A lone tryptophan sat on a helix of the target, beside a patch of leucines, serines and scattered charges. That target was a CMP/dCMP-type deaminase domain-containing protein from leotiomyceta, possibly just one domain of it, and the binder was a nanobody. Every structure and binding change described here was predicted by computation, and none was observed in an experiment.

Target sequence: MVQPNGPSKQGASEPSGLTPLTPAQLDQGASRCLALQASAQDLHLKRPFVAILLAPDNETQLMSSLSLSHVRHAECELARNAADNYSWDYLAGCTMVSTWEPCAMCAGTIYWAHIGRLVYIASEKTLQQLTGQGNSENLTLDLPCRQIFDAGQSKVEVIGPLTEGWEEKVAEDSRRYWSKHG

Starting nanobody: EVQLVESGGRLVRTGGSLRLSCAASGFTSSPELMGWFRQAPGKEREVVAAILVLDGNAWHADFVKGRFTISRDNAKNTVYLQMNSLKPEDTAVYYCAAYVVVLEEPGGPEKYWGQGTQVTVSS

Backbone model:
Amino acid sequence: MVQPNGPSKQGASEPSGLTPLTPAQLDQGASRCLALQASAQDLHLKRPFVAILLAPDNETQLMSSLSLSHVRHAECELARNAADNYSWDYLAGCTMVSTWEPCAMCAGTIYWAHIGRLVYIASEKTLQQLTGQGNSENLTLDLPCRQIFDAGQSKVEVIGPLTEGWEEKVAEDSRRYWSKHG
Amino acid sequence: EVQLVESGGRLVRTGGSLRLSCAASGFTSSPELMGWFRQAPGKEREVVAAILVLDGNAWHADFVKGRFTISRDNAKNTVYLQMNSLKPEDTAVYYCAAYVVVLEEPGGPEKYWGQGTQVTVSS
């Protein structure tokens, strides 16, 4: 049995260690994440879901991930790997940037990894519109990640969906995949 | 100047093995994703394998699974393709590609290609 370790009991539980993202840092993270999604799409290797992990400086990319299967999502795999490689105190200062809003499974994993901030570019609602109801490759689950994070005793700062045309860029890049598999 | 230089392509017999190398130089930012493509005469270029540089996660096309393995030597900025159990249909020019995020230019990654290395598999 794996017991969840609440951050408040471990001496490394403070939800804040975050430095505010500047607009330039937000754009840089989003650009990097979208570029990785576009690269993966060009290779036709995986579904168009990607995530990156930024160090507490909000600029250095520590890790990245792509979706590997219908249950090994980019965000989950990234959060698990981050928890295996970095302390809770360090991760509390880190930011995950994902191209799409994490599902409830991924939100729970981000929470337990103690990653302090999530930035997502495009909303799950936009994904549902793009894939359509009943698409066998993506039967989306309608439970916003914010509800998961709000239920926890530690805090995850959430930024998203992004404005200034970012959401449309991610959706447009993904449309090539979903039009073929929808 | 950014360069991807492939090497190792040659003539081999069916069932043989070959290792391709792709040495990367001149990058101001390390590539995030690197891969191998191949193109046989009269056919479209197709992906063979790819690797996420930071995580080491690797993907292989179904037609090469169990036979080809992509790997990276981070110290040498070099990506390899180990090719085993070669078949005549593996005959192609093999190209290395690298994807770099360029943050000063909106619109996504920059993609770089090598000049290619010929692999010929005889019966």

Residues are numbered sequentially along each chain, not by an antibody scheme. The starting nanobody, which had no reliable placement on the target, served as the first running best.

The first design, L103P in the binder's CDR3 loop, performed on a par with the start in silico. Proline restricts the backbone more than leucine does, but neither version settled into a dependable binding position. The edit was dropped.

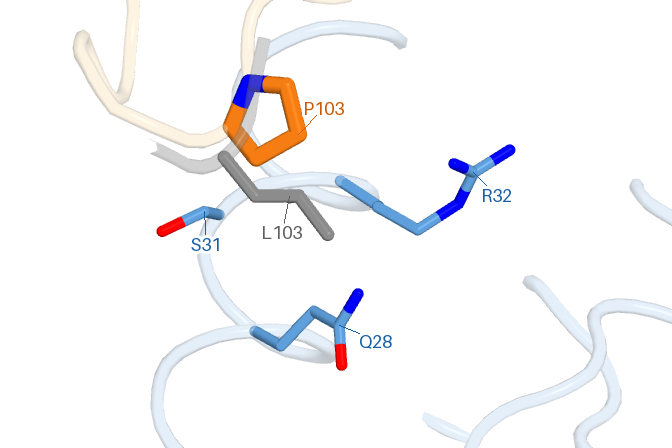
L103P near target Gln28, Ser31 and Arg32, with the old side chain gray, the new one orange and target residues blue. The close-ups each come from a single predicted structure, whose polar contacts are dashed; only those that persist from model to model count as bonds in the text.

A50D, in CDR2, underperformed in silico. It replaced a small methyl group with a negative charge, though with neither complex well defined, no contact could account for the loss.

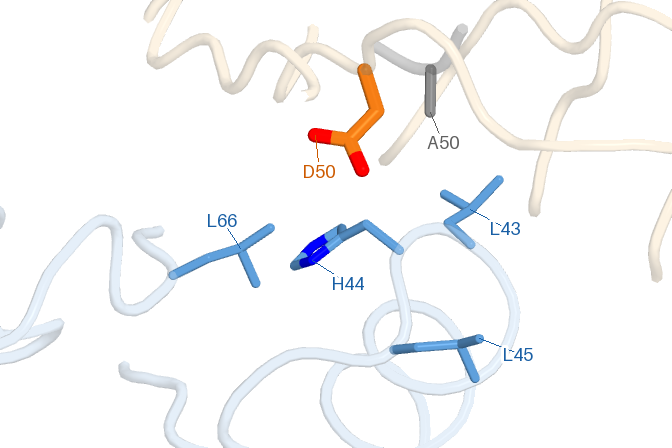
A50D beside target Leu43, His44, Leu45 and Leu66.

With Y99N in CDR3, the design also underperformed the start in silico. An aromatic ring gave way to a short amide, and the placement stayed too uncertain to explain the result.

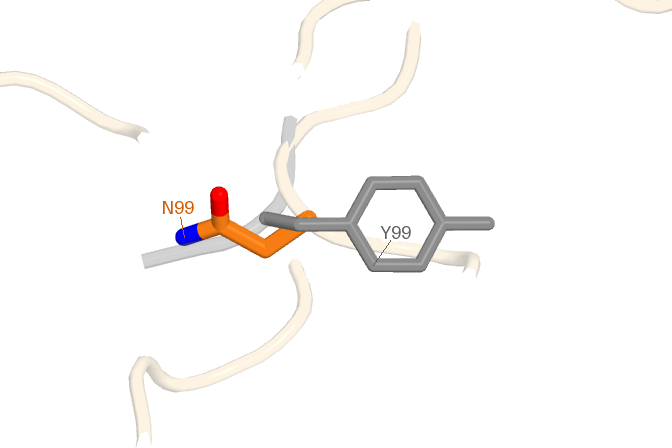
Y99N, with the old binder laid onto the new pose and no target residue close enough to draw.

P109A, also in CDR3, outperformed the start by a wide margin in silico and became the running best. The nanobody now took up a credible position, yet its Ala109 only grazed target Ala35 and Ser39. Such light contact suggested an indirect benefit: removing the proline ring may have let the loop adopt a shape that suited the target helix.

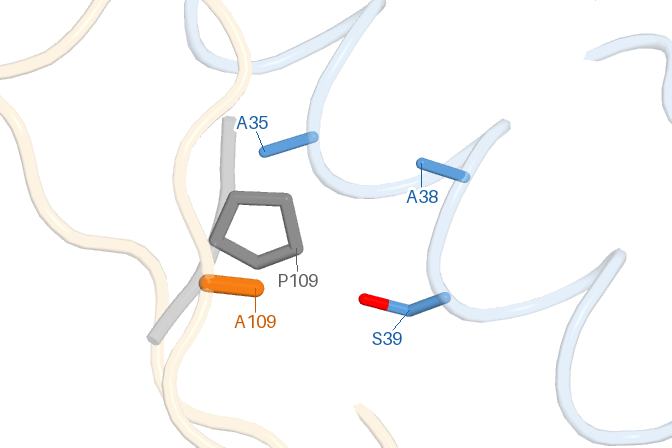
P109A with target Ala35, Ala38 and Ser39.

Added on top of P109A, the CDR1 edit L33Y underperformed badly in silico. Binder Leu33 had nestled against target Leu36, Ser39, Ala40 and Leu43, a mostly hydrophobic helix face. With tyrosine, the complex lost its defined arrangement, perhaps because the larger, rigid ring did not fit.

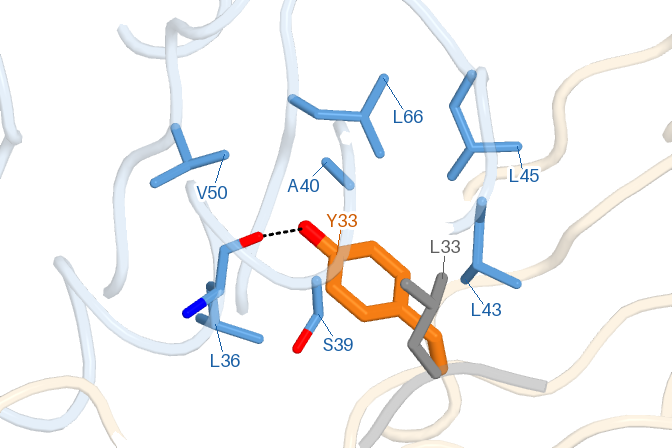
L33Y among target residues including Leu36, Ser39, Ala40 and Leu43.

G108Y in CDR3 matched the running best in silico and was not kept. Glycine and tyrosine alike merely brushed target Ala35, so the added ring apparently found little to grip.

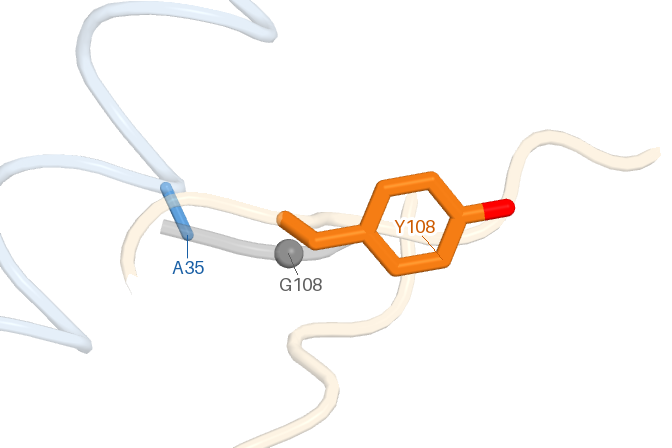
G108Y next to target Ala35.

Another CDR3 edit, L103T, made no appreciable difference in silico. Binder Leu103 had skimmed target Gln28 and Arg32, while the shorter threonine made no lasting contact. Those glancing touches seemed dispensable, and the running best stayed as it was.

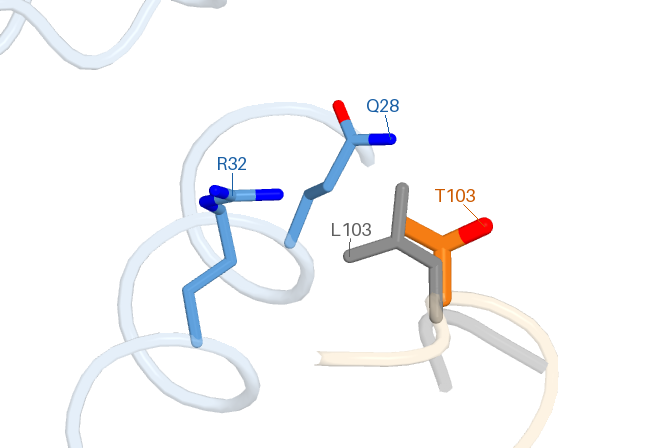
L103T near target Gln28 and Arg32.

The design carrying P106W in CDR3 underperformed in silico. Binder Pro106 had rested on that lone tryptophan, target Trp166, a common pairing of proline with an aromatic face. The replacement reached target Lys169 as well, but binder Leu33 lost its packing against target Leu36, and the backbone of binder Gly107 lost a hydrogen bond to target Ser31. The extra bulk may have shifted the nanobody.

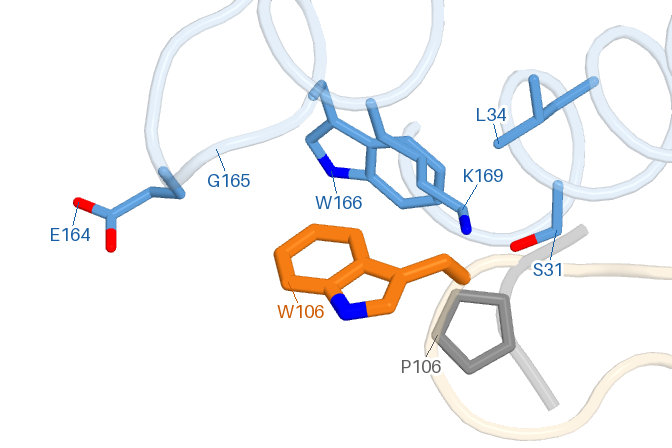
P106W with nearby target residues including Ser31, Trp166 and Lys169.

Back in CDR1, L33H underperformed the running best in silico. The histidine hydrogen-bonded to target Ser39 and His44 and still touched Leu43, but gave up leucine's contacts with target Leu36 and Ala40. Elsewhere, binder Val47 gained packing on target Leu45, and binder Trp59 on target His44. These additions apparently did not make up for leucine's hydrophobic fit.

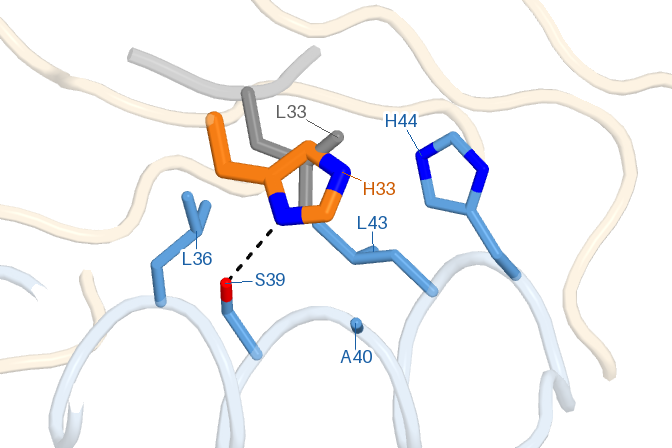
L33H facing target Leu36, Ser39, Ala40, Leu43 and His44.

P106H likewise underperformed in silico. Histidine lay against target Trp166 and Lys169, and binder Asp55 picked up a hydrogen bond to target Ser64. As with tryptophan at this position, however, binder Leu33 came away from target Leu36 and binder Gly107 lost its bond to target Ser31.

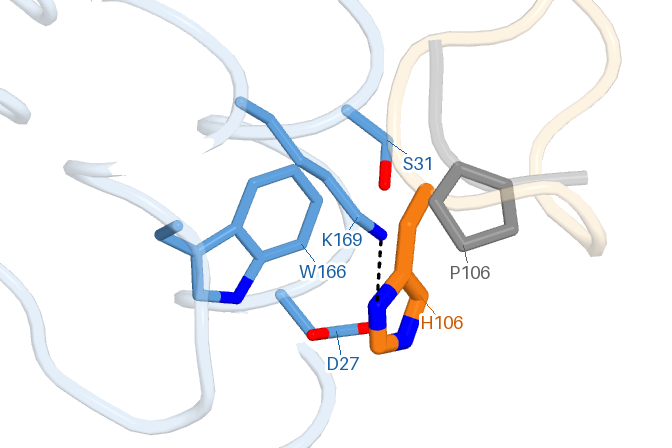
P106H with target Asp27, Ser31, Trp166 and Lys169.

Tyrosine at the same position, P106Y, underperformed in silico too. It added target Lys169 to the Trp166 contact, while binder Leu33 and Leu52 both lost their hold on target Leu36. Each larger ring had extended the local contact and disturbed packing elsewhere, suggesting that compact proline let the whole interface sit better.

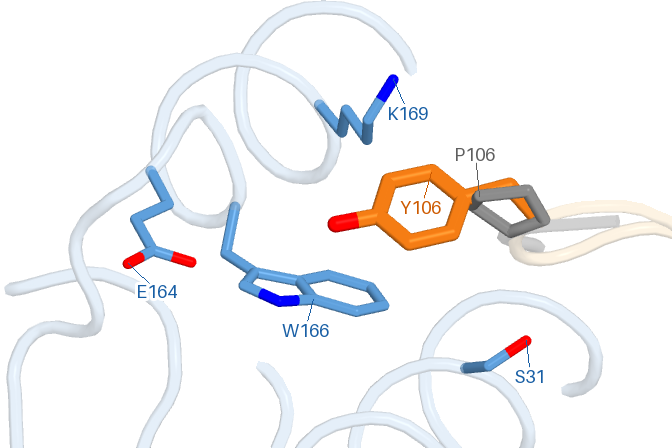
P106Y with target Ser31, Glu164, Trp166 and Lys169.

Y99N, now tried alongside P109A, underperformed by a large margin in silico. In the running best, binder Tyr99 lay across target Ser39, Asp42 and Leu43 and hydrogen-bonded to Asp42. With asparagine, no trustworthy placement remained, probably because the short amide could supply neither the ring's surface nor the hydroxyl's reach.

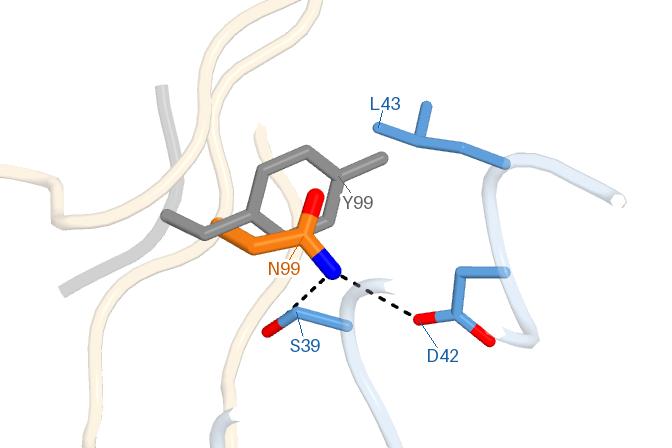
Y99N beside target Ser39, Asp42 and Leu43.

The L33N design underperformed in silico. Asparagine, close to leucine in size but polar, hydrogen-bonded to target Ser39 and His44 while letting go of Leu36 and Ala40. Binder Val47, Ala50 and Asp55 gained contacts, but binder Leu52 also parted from target Leu36. Together with tyrosine and histidine, this pointed to a preference for a nonpolar side chain of leucine's shape.

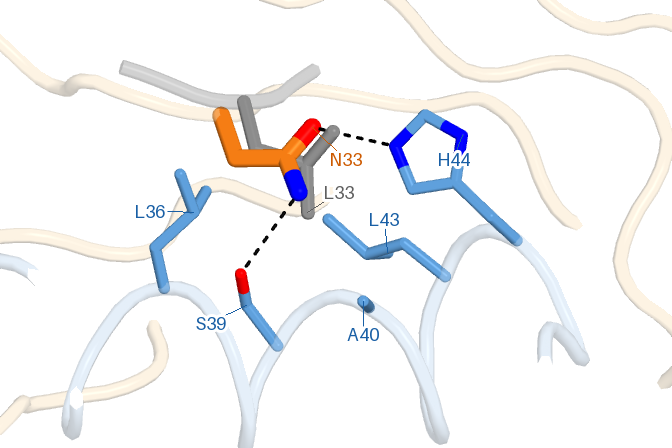
L33N facing target Leu36, Ser39, Ala40, Leu43 and His44.

In CDR2, A50W underperformed the running best in silico. Alanine had only just reached target Leu43, whereas tryptophan pressed against both Leu43 and Leu66. Meanwhile binder Trp59 lost contact with target Leu45, and binder Tyr99 lost its hydrogen bond to target Asp42. The big ring may have made room for itself at its neighbours' expense.

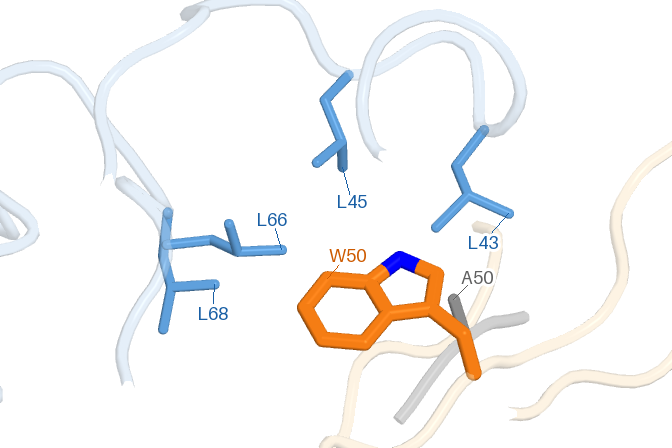
A50W with target Leu43, Leu45, Leu66 and Leu68.

E32D in CDR1 outperformed the running best in silico and was carried forward with P109A. Binder Glu32 had formed a salt bridge with target Arg32 and a hydrogen bond with target Gln61. Aspartate, one carbon shorter, leaned on target Leu36 instead, which binder Leu52 no longer packed against. Further away, binder Val47 met target His44, binder Asp55 hydrogen-bonded to target Ser64, and binder Trp59 to the backbone of target Leu43. The shorter acid may have allowed the rest of the binding face to seat more closely.

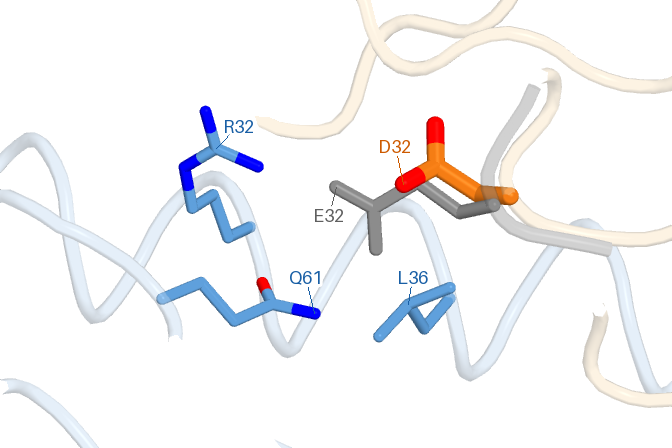
E32D near target Arg32, Leu36 and Gln61.

Removing a hydroxyl through Y99F gave a design that underperformed the new running best in silico. Phenylalanine kept the packing on target Ser39, Asp42 and Leu43 but could not hydrogen-bond to Asp42. Binder Ala50 and Trp59 also lost their contacts with target Leu43, although Ala50 gained target Leu45 and binder Asn57 engaged target Ser65 and Leu66. The hydroxyl seemed to help hold the nanobody in register on the helix.

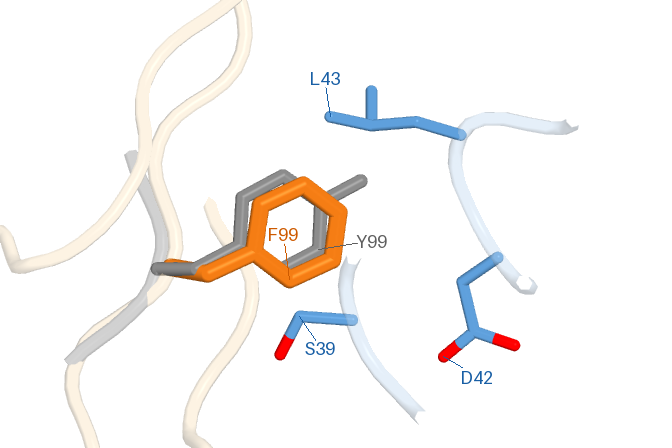
Y99F beside target Ser39, Asp42 and Leu43.

L103T, repeated with E32D in place, outperformed the running best in silico and was kept. Binder Leu103 had been packing against target Gln28, which threonine scarcely touched, so the local contacts did not explain the gain. The same edit had been neutral earlier, suggesting that its value depended on the surrounding sequence.

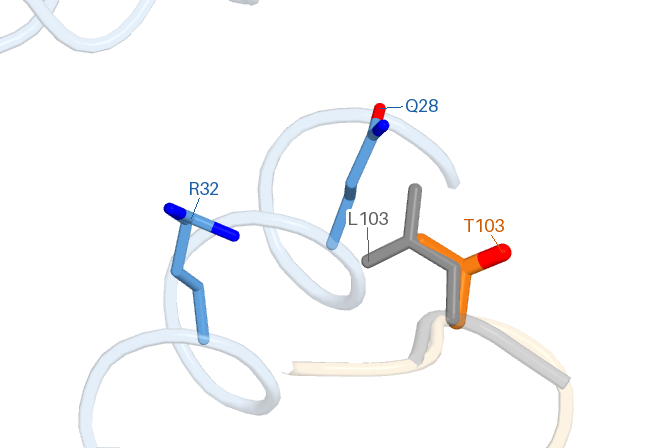
L103T with target Gln28 and Arg32.

The best design overall combined E32D, L103T and P109A. It far outperformed the start in silico, with an interface predicted at moderate confidence.

Final nanobody: EVQLVESGGRLVRTGGSLRLSCAASGFTSSPDLMGWFRQAPGKEREVVAAILVLDGNAWHADFVKGRFTISRDNAKNTVYLQMNSLKPEDTAVYYCAAYVVVTEEPGGAEKYWGQGTQVTVSS

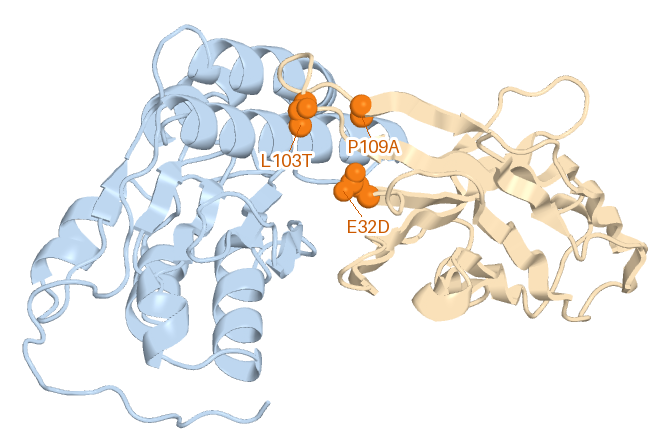
The whole final complex, with the target pale blue, the binder pale orange and the side chains changed by E32D, L103T and P109A as orange spheres.

The predictions favored a binder that covered the target helix from Leu36 to Leu43 with hydrophobic side chains. The clearest preferences were for leucine at binder position 33 and tyrosine at 99, whose ring and hydroxyl both appeared to matter. Binder Phe37, Val47, Ala50 and Trp59 closed around target Leu43, while binder Val101 covered target Ala35 and Leu36. Binder Leu52 and Asp55 engaged the target strand around Ser64, and binder Pro106 rested on target Trp166.

Complementary charges bordered that core in the final model. Binder Asp32 now formed a salt bridge with target Arg32, binder Asp62 with target Lys46, and binder Lys111 with target Asp42, though the latter two were never probed by an edit.

The predictions also favored a short acid at binder position 32, alanine over proline at 109 and, with both in place, threonine at 103. They disfavored polar or aromatic replacements at 33, an acid or a bulky ring at 50, loss of the tyrosine at 99 and large rings at 106. On this target, extra contacts from a bulkier side chain were not expected to help binding when they unsettled the packing along the helix.